# Nanobody design against a rhodanese domain

The target is the rhodanese domain of rat 3-mercaptopyruvate sulfurtransferase.

Target sequence: ASQPLKLLDASWYLPKLGRDARREFEERHIPGAAFFDIDRCSDHTSPYDHMLPSATHFADYAGSLGVSAATHVVIYDGSDQGLYSAPRVWWMFRAFGHHSVSLLDGGFRYWLSQNLPISS

Starting nanobody (VHH), numbered sequentially along the chain: QVQLQESGGGLVQPGGSLRLSCAASGTTVSEVPMGWYRQAPGKERELVASIFPGGETHYAESVEGRFTISRDNVKNTLYLQMNSLKPEDTAMYYCRDLISFSWGQGTQVTVSS

This is the structural model for those sequences.
């Protein structure tokens, strides 16, 4: 079902870092968040990683995560910098006409530093 | 711009009750996660209760069973019902929008015999 606010974990890490974004999401995330898989929501026919998908693929994928046109989307990532892959997803939403989208200040690192609730 | 205004603090005897209010503008309390924090003299601010858009609530162990977070969507107001108050609950209480991380100005609760 669609929600008035949807948090998305858009974590993605360079392979050399040895981090597994989906596994980390499954172990810890902001309550109510869904994992936004950048690799799944990309153009796989391009030689460049993370190229934009078709509008139809994007809409179907975002809808599968509970995002409708009325949903305010808040995007974060789990990077040590607090902001790494999330801005790409923010731009993707805007590029496809979903302007009710923002970045979580400080990312997941800040959320954890504030001892705020997490889910698994 | 998010603005949060707390009220309802005061002096109360141990065992007493208070209800704190946080009037919000620039955010919708039913649509974002919200929290109540407190800061006792000489201590850092700590989260005591939070509520998420779906209604899920979380409480610090020290207040669980005694405090209840709630909201009134019509008034766009967050509440903290505090029962069975103890001297260690004495603190400045703040509400906070957990998306923008904005703070209110705080309201003092003093539990003293």
């Amino acid at each position: 079902a669609s929600q008035p606010l949807k948090l998305l974990d858009a974590s993605w890490y360079l392979p050399k870092l040895g981090r597994d974004a989906r596994r980390e999401f499954e172990e810890r995330h902001i309550p109510g968040a869904a994992f936004f898989d950048i690799d799944r929501c990309s153009d796989h026919t391009s030689p460049y990683d993370h190229m934009l998908p078709s509008a139809t693929h994007f809409a179907d994928y975002a809808g599968s995560l509970g995002v409708s046109a009325a949903t305010h989307v808040v995007i974060y990532d789990g990077s040590d910098q607090g902001l790494y892959s999330a801005p790409r997803v923010w731009w993707m939403f805007r590029a496809f006409g979903h302007h009710s989208v923002s970045l979580l200040d400080g990312g997941f690192r800040y959320w954890l530093s504030q001892n705020l609730p997490i889910s698994s | 711009q998010v603005q949060l205004q707390e009220s309802g603090g005061g002096l109360v005897q141990p065992g007493g009750s208070l209800r704190l209010s946080c009037a919000a503008s620039g955010t919708t309390v039913s649509e974002v996660p919200m929290g109540w924090y407190r800061q006792a003299p000489g201590k850092e601010r700590e989260l005591v209760a939070s509520i998420f858009p779906g209604g899920e609530t979380h409480y610090a162990e020290s207040v669980e069973g005694r405090f209840t977070i709630s909201r009134d969507n019509v008034k766009n107001t967050l509440y903290l019902q505090m029962n069975s108050l103890k001297p260690e609950d004495t603190a400045m209480y703040y509400c906070r929008d957990l998306i923008s991380f904005s703070w209110g100005q705080g309201t003092q609760v003093t539990v003293s015999s």

All structures and binding effects described here come from computation, not measurement.

## Step 1: H58E

The binder's H58, in CDR2, rests against P117 in a target loop. The likely effect of H58E is that binding gets much weaker. The variant cannot be placed on the target with confidence. A histidine ring can lie against proline, whereas a flexible, charged glutamate is probably a poor partner for that nonpolar surface. The starting design remains the current lead.

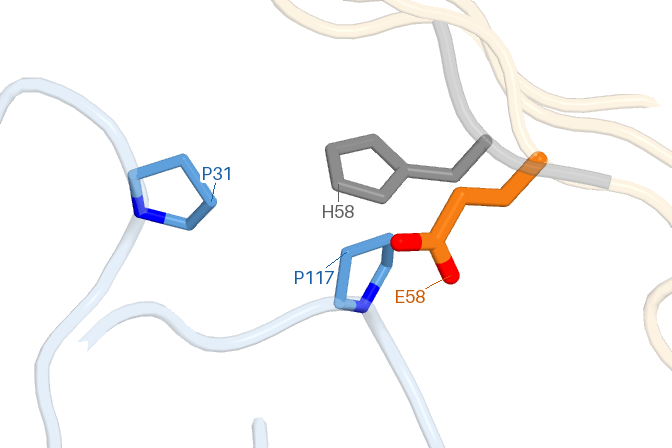
H58E is shown near target P31 and P117, with the old side chain in gray, the new one in orange and target residues in blue. Here and below, any dashes link polar atoms that lie close in one sampled model; the text counts only contacts that most of the models share.

## Step 2: I99V

In CDR3, I99 touches the target's strand residues L7 and V74. The complex formed with the binder bearing I99V is likely far looser than with the current lead. Valine keeps V74 but loses L7, while binder F101 gains target L116. Isoleucine's extra carbon seems necessary to span this hydrophobic patch, and I99 stays.

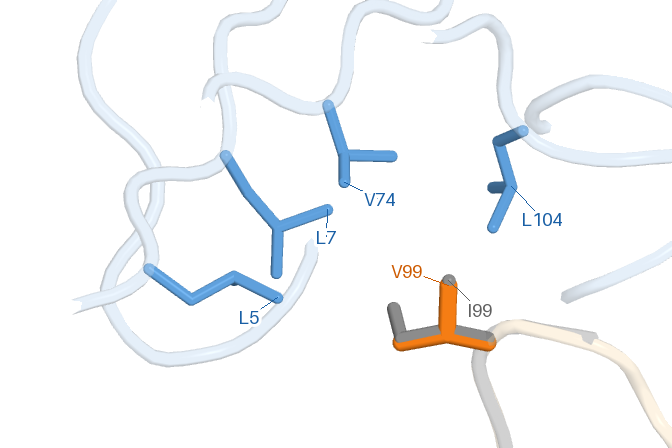
I99V is shown with target L5, L7, V74 and L104.

## Step 3: V32R

V32, in CDR1, only grazes the target's strand residue L5. Incorporating V32R is predicted to boost affinity. Arginine settles against L5 with no salt bridge evident, so the benefit plausibly comes from the long aliphatic stem of its side chain. The V32R design becomes the current lead.

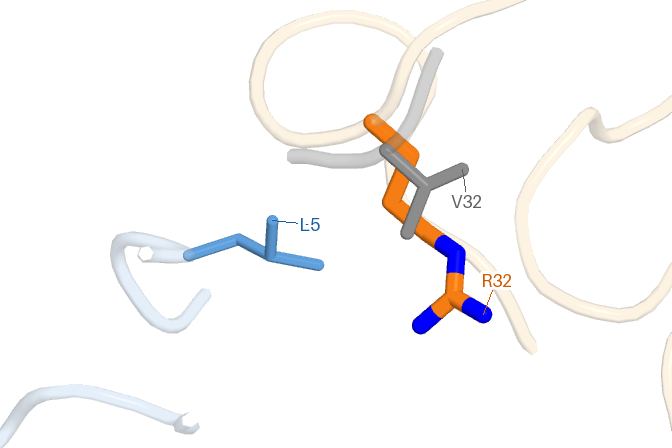
V32R is shown beside target L5.

## Step 4: R96I

R96, in CDR3, hydrogen-bonds to Y110 and Q114 on a target helix. The likely effect of R96I is that binding weakens sharply. Isoleucine makes no lasting target contact. Binder L98 also loses target L116, and binder F101 trades L104 and W111 for L116. Arginine's hydrogen bonds may therefore help position the surrounding loop, and R96 is kept.

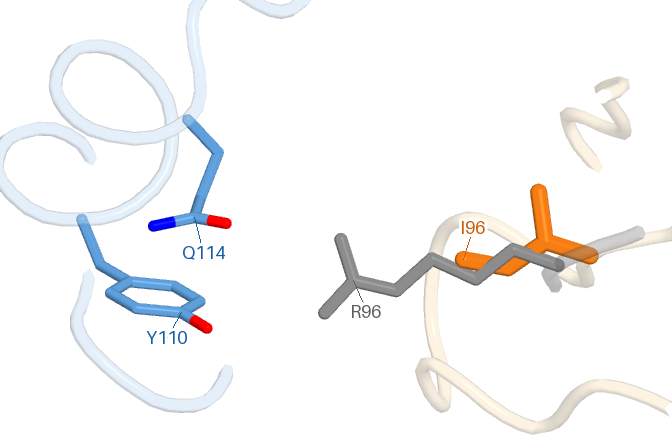
R96I is shown with target Y110 and Q114.

## Step 5: F52N

The ring of F52, in CDR2, contacts target P31, W111 and P117. With F52N, the complex is likely much looser than with the current lead. No reliable binding arrangement emerges. Small, polar asparagine presumably cannot replace a broad nonpolar face among proline and tryptophan rings. The lead is unchanged.

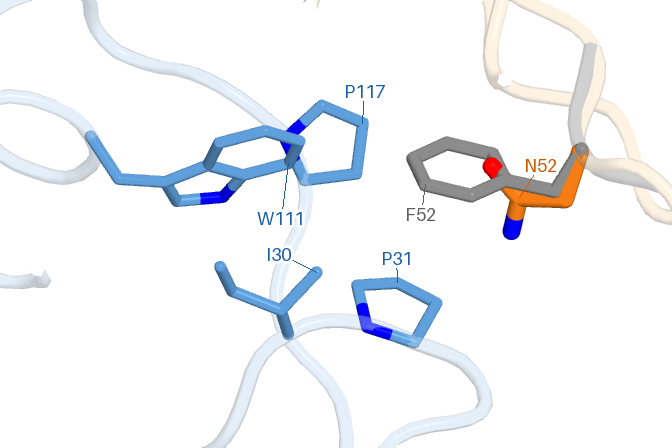
F52N, laid onto the earlier design's pose, is shown with target I30, P31, W111 and P117.

## Step 6: L98A

L98, in CDR3, lies against target W111 and L116. Incorporating L98A is expected to reduce affinity greatly. The variant's position on the target is uncertain. Trimming leucine to a methyl group probably leaves a gap beside these hydrophobic residues, and the replacement is dropped.

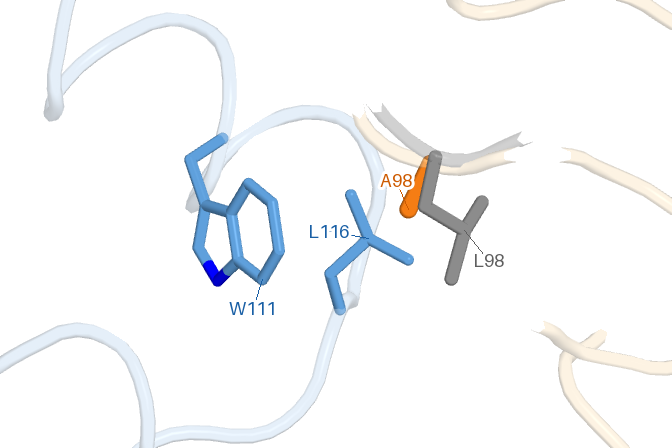
L98A is shown with target W111 and L116.

## Step 7: S50L

S50, in CDR2, makes only glancing contact with target P117. The likely effect of S50L is that binding gets much weaker. The model finds no convincing placement. A lightly touching residue need not have spare room around it, and leucine may be too large here. S50 stays.

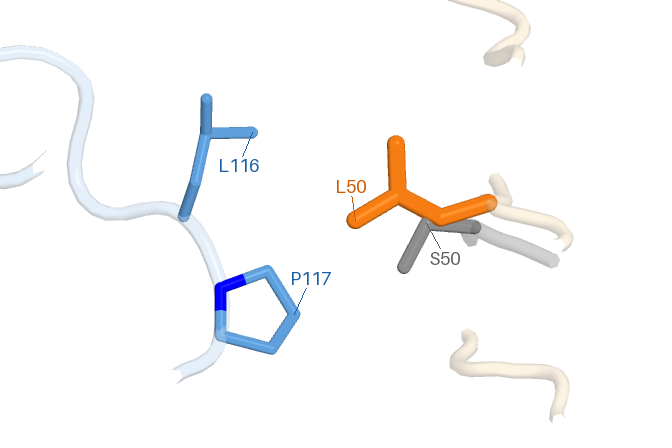
S50L is shown with target L116 and P117.

## Step 8: H58E

Binder H58, which sits against target P117, is replaced by glutamate again, now with R32 present. The resulting complex is likely far looser than with the current lead. As in step 1, the placement is unreliable, suggesting that R32 cannot compensate for losing the ring beside P117. Histidine is retained.

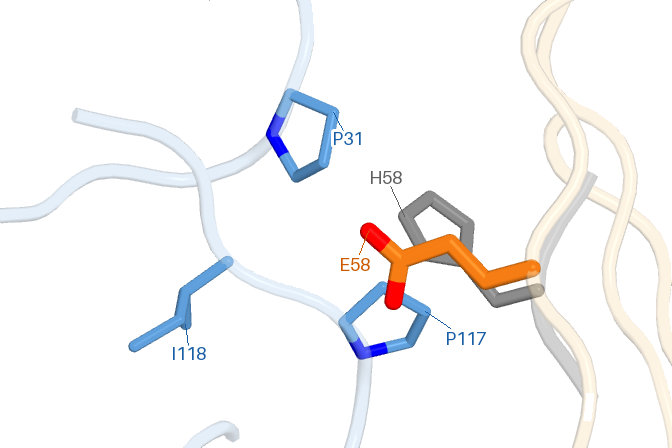
H58E is shown with target P31, P117 and I118.

## Step 9: S50Y

Tyrosine now replaces binder S50, at the edge of target P117. Incorporating S50Y is predicted to reduce affinity steeply. No dependable model of the complex results. Tyrosine keeps a hydroxyl but adds a large ring, so crowding could explain both this result and that for leucine. The lead stands.

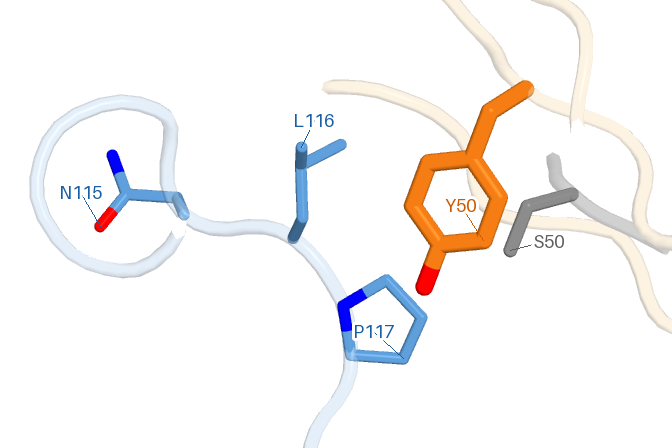
S50Y is shown with target N115, L116 and P117.

## Step 10: F101L

F101, in CDR3, nestles against target L104, Y110 and W111. The likely effect of F101L is that binding becomes far weaker. Leucine holds only Y110, and binder R96 loses its hydrogen bond to target Q114. Hydrophobicity alone appears insufficient, as the site seems to need the breadth of an aromatic ring. The replacement is not kept.

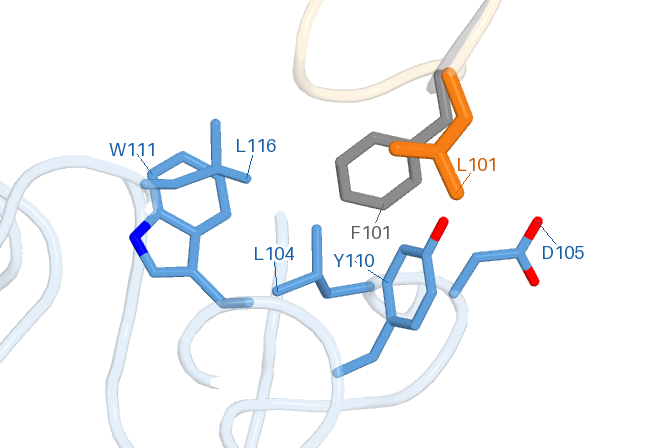
F101L is shown with target L104, D105, Y110, W111 and L116.

## Step 11: R96V

Valine takes the place of binder R96, the hydrogen-bond partner of target Y110 and Q114. This complex is likely much looser than with the current lead. Valine has no persistent target contact, and binder F101 again exchanges L104 and W111 for L116. Binder E31 gains a hydrogen bond to target S2 and binder I99 reaches L104, but these apparently cannot offset the losses. R96 stays.

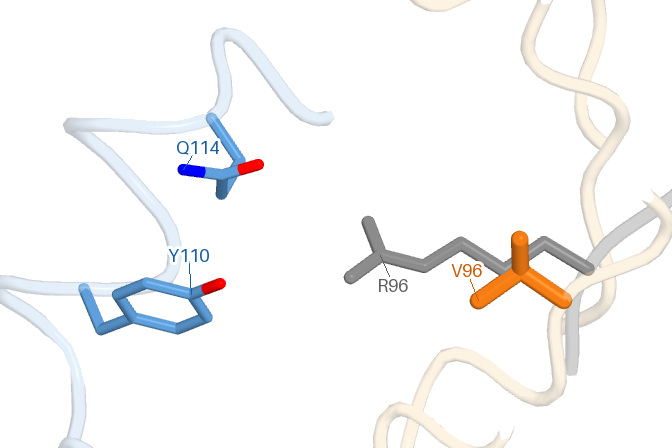
R96V is shown with target Y110 and Q114.

## Step 12: F101W

Tryptophan replaces binder F101, whose ring meets target L104, Y110 and W111. Incorporating F101W is expected to boost affinity. The indole preserves those contacts, adds L116 and hydrogen-bonds to the backbone of target D105. Binder P33 also comes against W111. A wider ring with an NH donor probably suits a hydrophobic site edged by an available backbone carbonyl. The current lead now carries V32R and F101W.

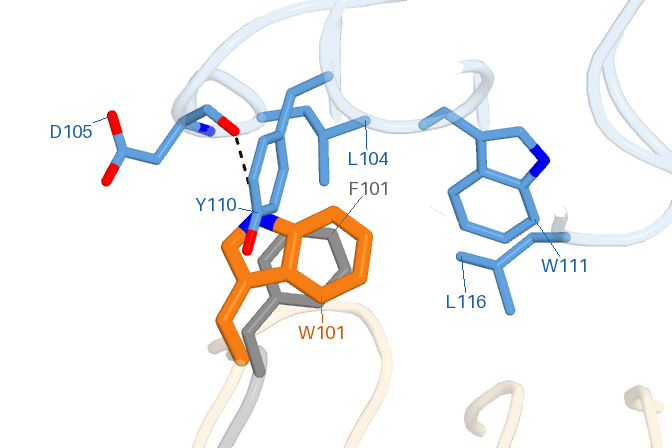
F101W is shown with target L104, D105, Y110, W111 and L116.

## Step 13: S50T

S50T adds a methyl group to the binder serine that brushes target P117. The likely effect is that binding gets neither appreciably stronger nor weaker. Threonine makes fuller contact with P117 and seems small enough to fit, but the contact brings no clear predicted benefit. The lead keeps serine.

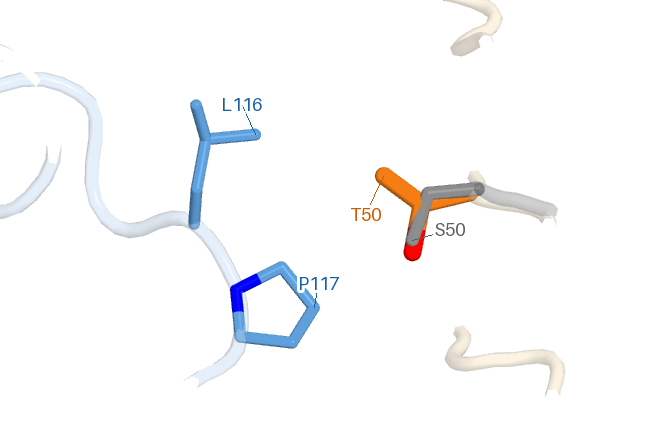
S50T is shown with target L116 and P117.

## Step 14: F52T

Threonine replaces binder F52 amid target P31, W111 and P117. The complex bearing F52T is likely far looser than with the current lead. Its geometry cannot be predicted with confidence. Like asparagine, threonine is probably too small and polar to bridge these rings. F52 is retained.

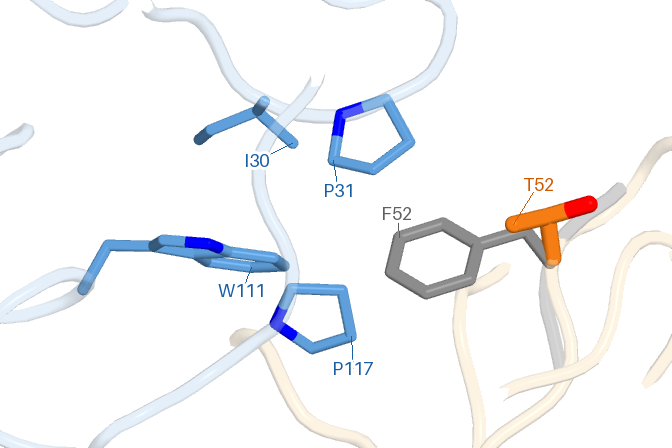
F52T, laid onto the earlier design's pose, is shown with target I30, P31, W111 and P117.

## Step 15: S50I

Isoleucine replaces binder S50, which lightly touches target P117. Incorporating S50I is predicted to reduce affinity greatly. Isoleucine contacts P117, but binder L98 loses target L116. Together with leucine and tyrosine, this suggests that side chains larger than threonine disturb the neighboring packing. The lead is unchanged.

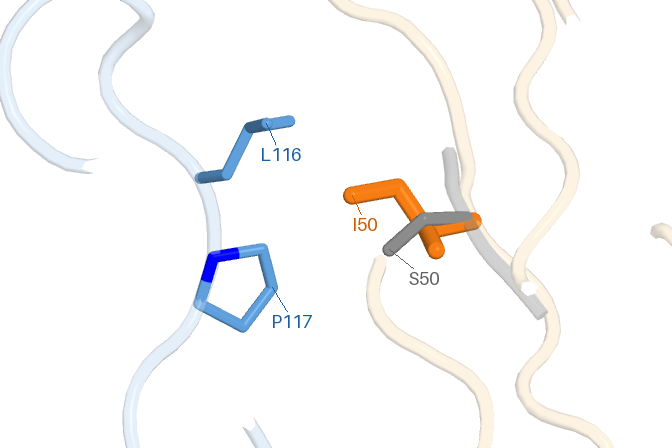
S50I is shown with target L116 and P117.

## Step 16: L98V

L98V shortens the binder side chain that meets target W111 and L116. The likely effect is that binding weakens sharply. Valine still touches both, and binder W101 gains target Q114, so the contacts do not explain the result. Considering alanine as well, leucine's length may be needed for a snug fit. L98 stays.

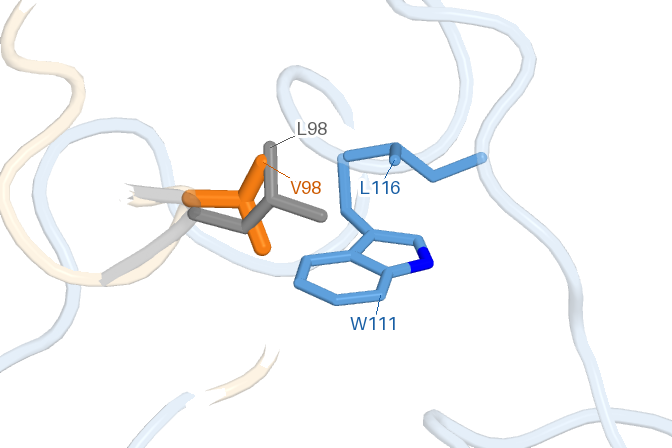
L98V is shown with target W111 and L116.

## Step 17: R96T

R96T puts a small polar residue where the binder hydrogen-bonds to target Y110 and Q114. The complex is likely much looser than with the current lead. The variant finds no well-defined placement. Threonine can form hydrogen bonds but, like isoleucine and valine, presumably lacks the reach needed here. Arginine is kept.

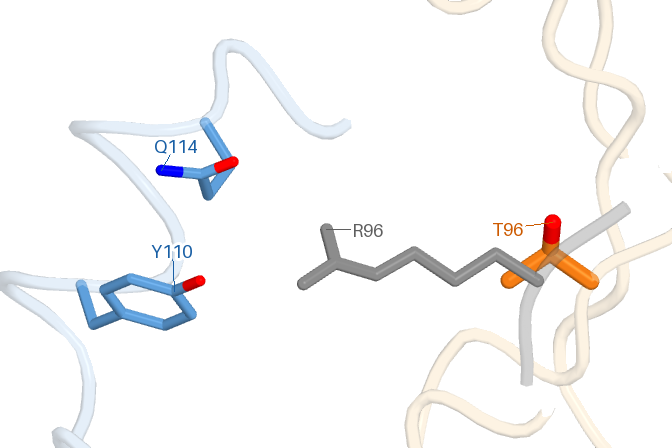
R96T is shown with target Y110 and Q114.

## Step 18: E56L

E56, in CDR2, skims the target's loop residue P31. Incorporating E56L is expected to leave affinity essentially unaltered. Leucine rests against P31, binder Y37 gains a hydrogen bond to target Q114, and binder W101 gains packing with D105. The added contacts yield no net predicted gain, perhaps because position 56 is peripheral. The lead keeps E56.

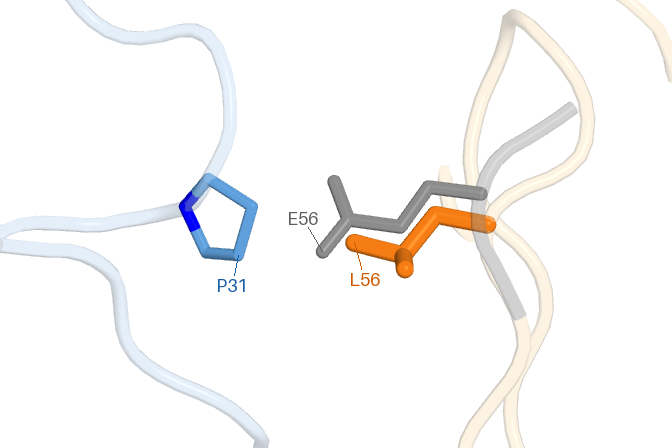
E56L is shown beside target P31.

## Step 19: P33F

P33, in CDR1, touches target W111. The likely effect of P33F is that binding gets weaker. Phenylalanine reaches target L5, L7 and I30 as well as W111. Binder S30 hydrogen-bonds to target S2, binder R32 to the backbone of Q3, and binder I99 gains L104. However, binder E31 loses its packing with S2, Q3 and P4. Exchanging rigid proline for a bulky ring may reshape CDR1 at a cost that exceeds these gains. P33 stays.

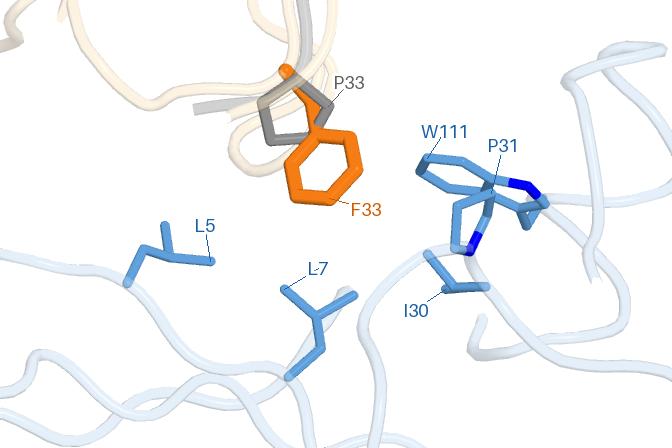
P33F is shown with target L5, L7, I30, P31 and W111.

## The final design

The best design overall carries V32R and F101W. It is predicted to bind far more strongly than the starting nanobody, and its interface is modelled with confidence.

Final sequence: QVQLQESGGGLVQPGGSLRLSCAASGTTVSERPMGWYRQAPGKERELVASIFPGGETHYAESVEGRFTISRDNVKNTLYLQMNSLKPEDTAMYYCRDLISWSWGQGTQVTVSS

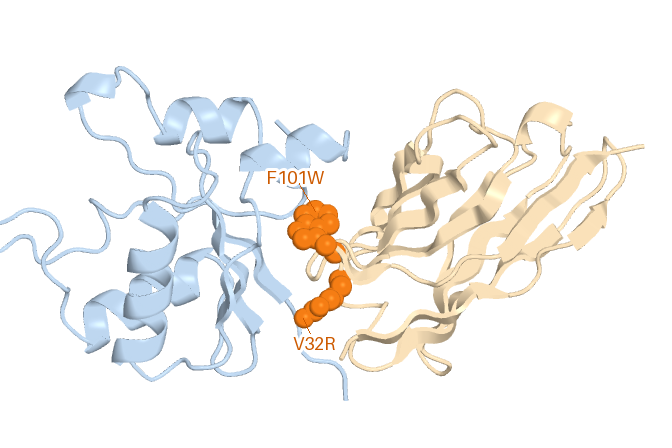
The whole final complex is shown with the target in pale blue, the binder in pale orange and the side chains that differ from the start as orange spheres.

## What this target wants from a binder

The predictions favor close coverage of the hydrophobic surface around target W111, much of it supplied by CDR3. Binder position 101 does best with tryptophan, which spans target L104, Y110, W111 and L116 and hydrogen-bonds to the D105 backbone. Position 98 favors leucine against W111 and L116, and position 99 favors isoleucine against L5, L7 and V74. Position 96 favors arginine, a long donor able to reach Y110 and Q114.

In CDR2, the predictions favor rings: F52 among target P31, W111 and P117, and H58 against P117. Position 50 should stay as small as serine or threonine, while position 56 accepts glutamate or leucine. In CDR1, the long R32 is preferred against target L5, with P33 beside W111. Binder T28 and E31 meet the start of the target chain and framework L47 meets L116, though none of these was varied.

The predictions argue against shrinking binder residues 52, 96, 98, 99 or 101, placing glutamate at 58, or adding bulk at 33 or 50. Even conservative shortening can be costly, and extra contacts do not by themselves mean tighter predicted binding.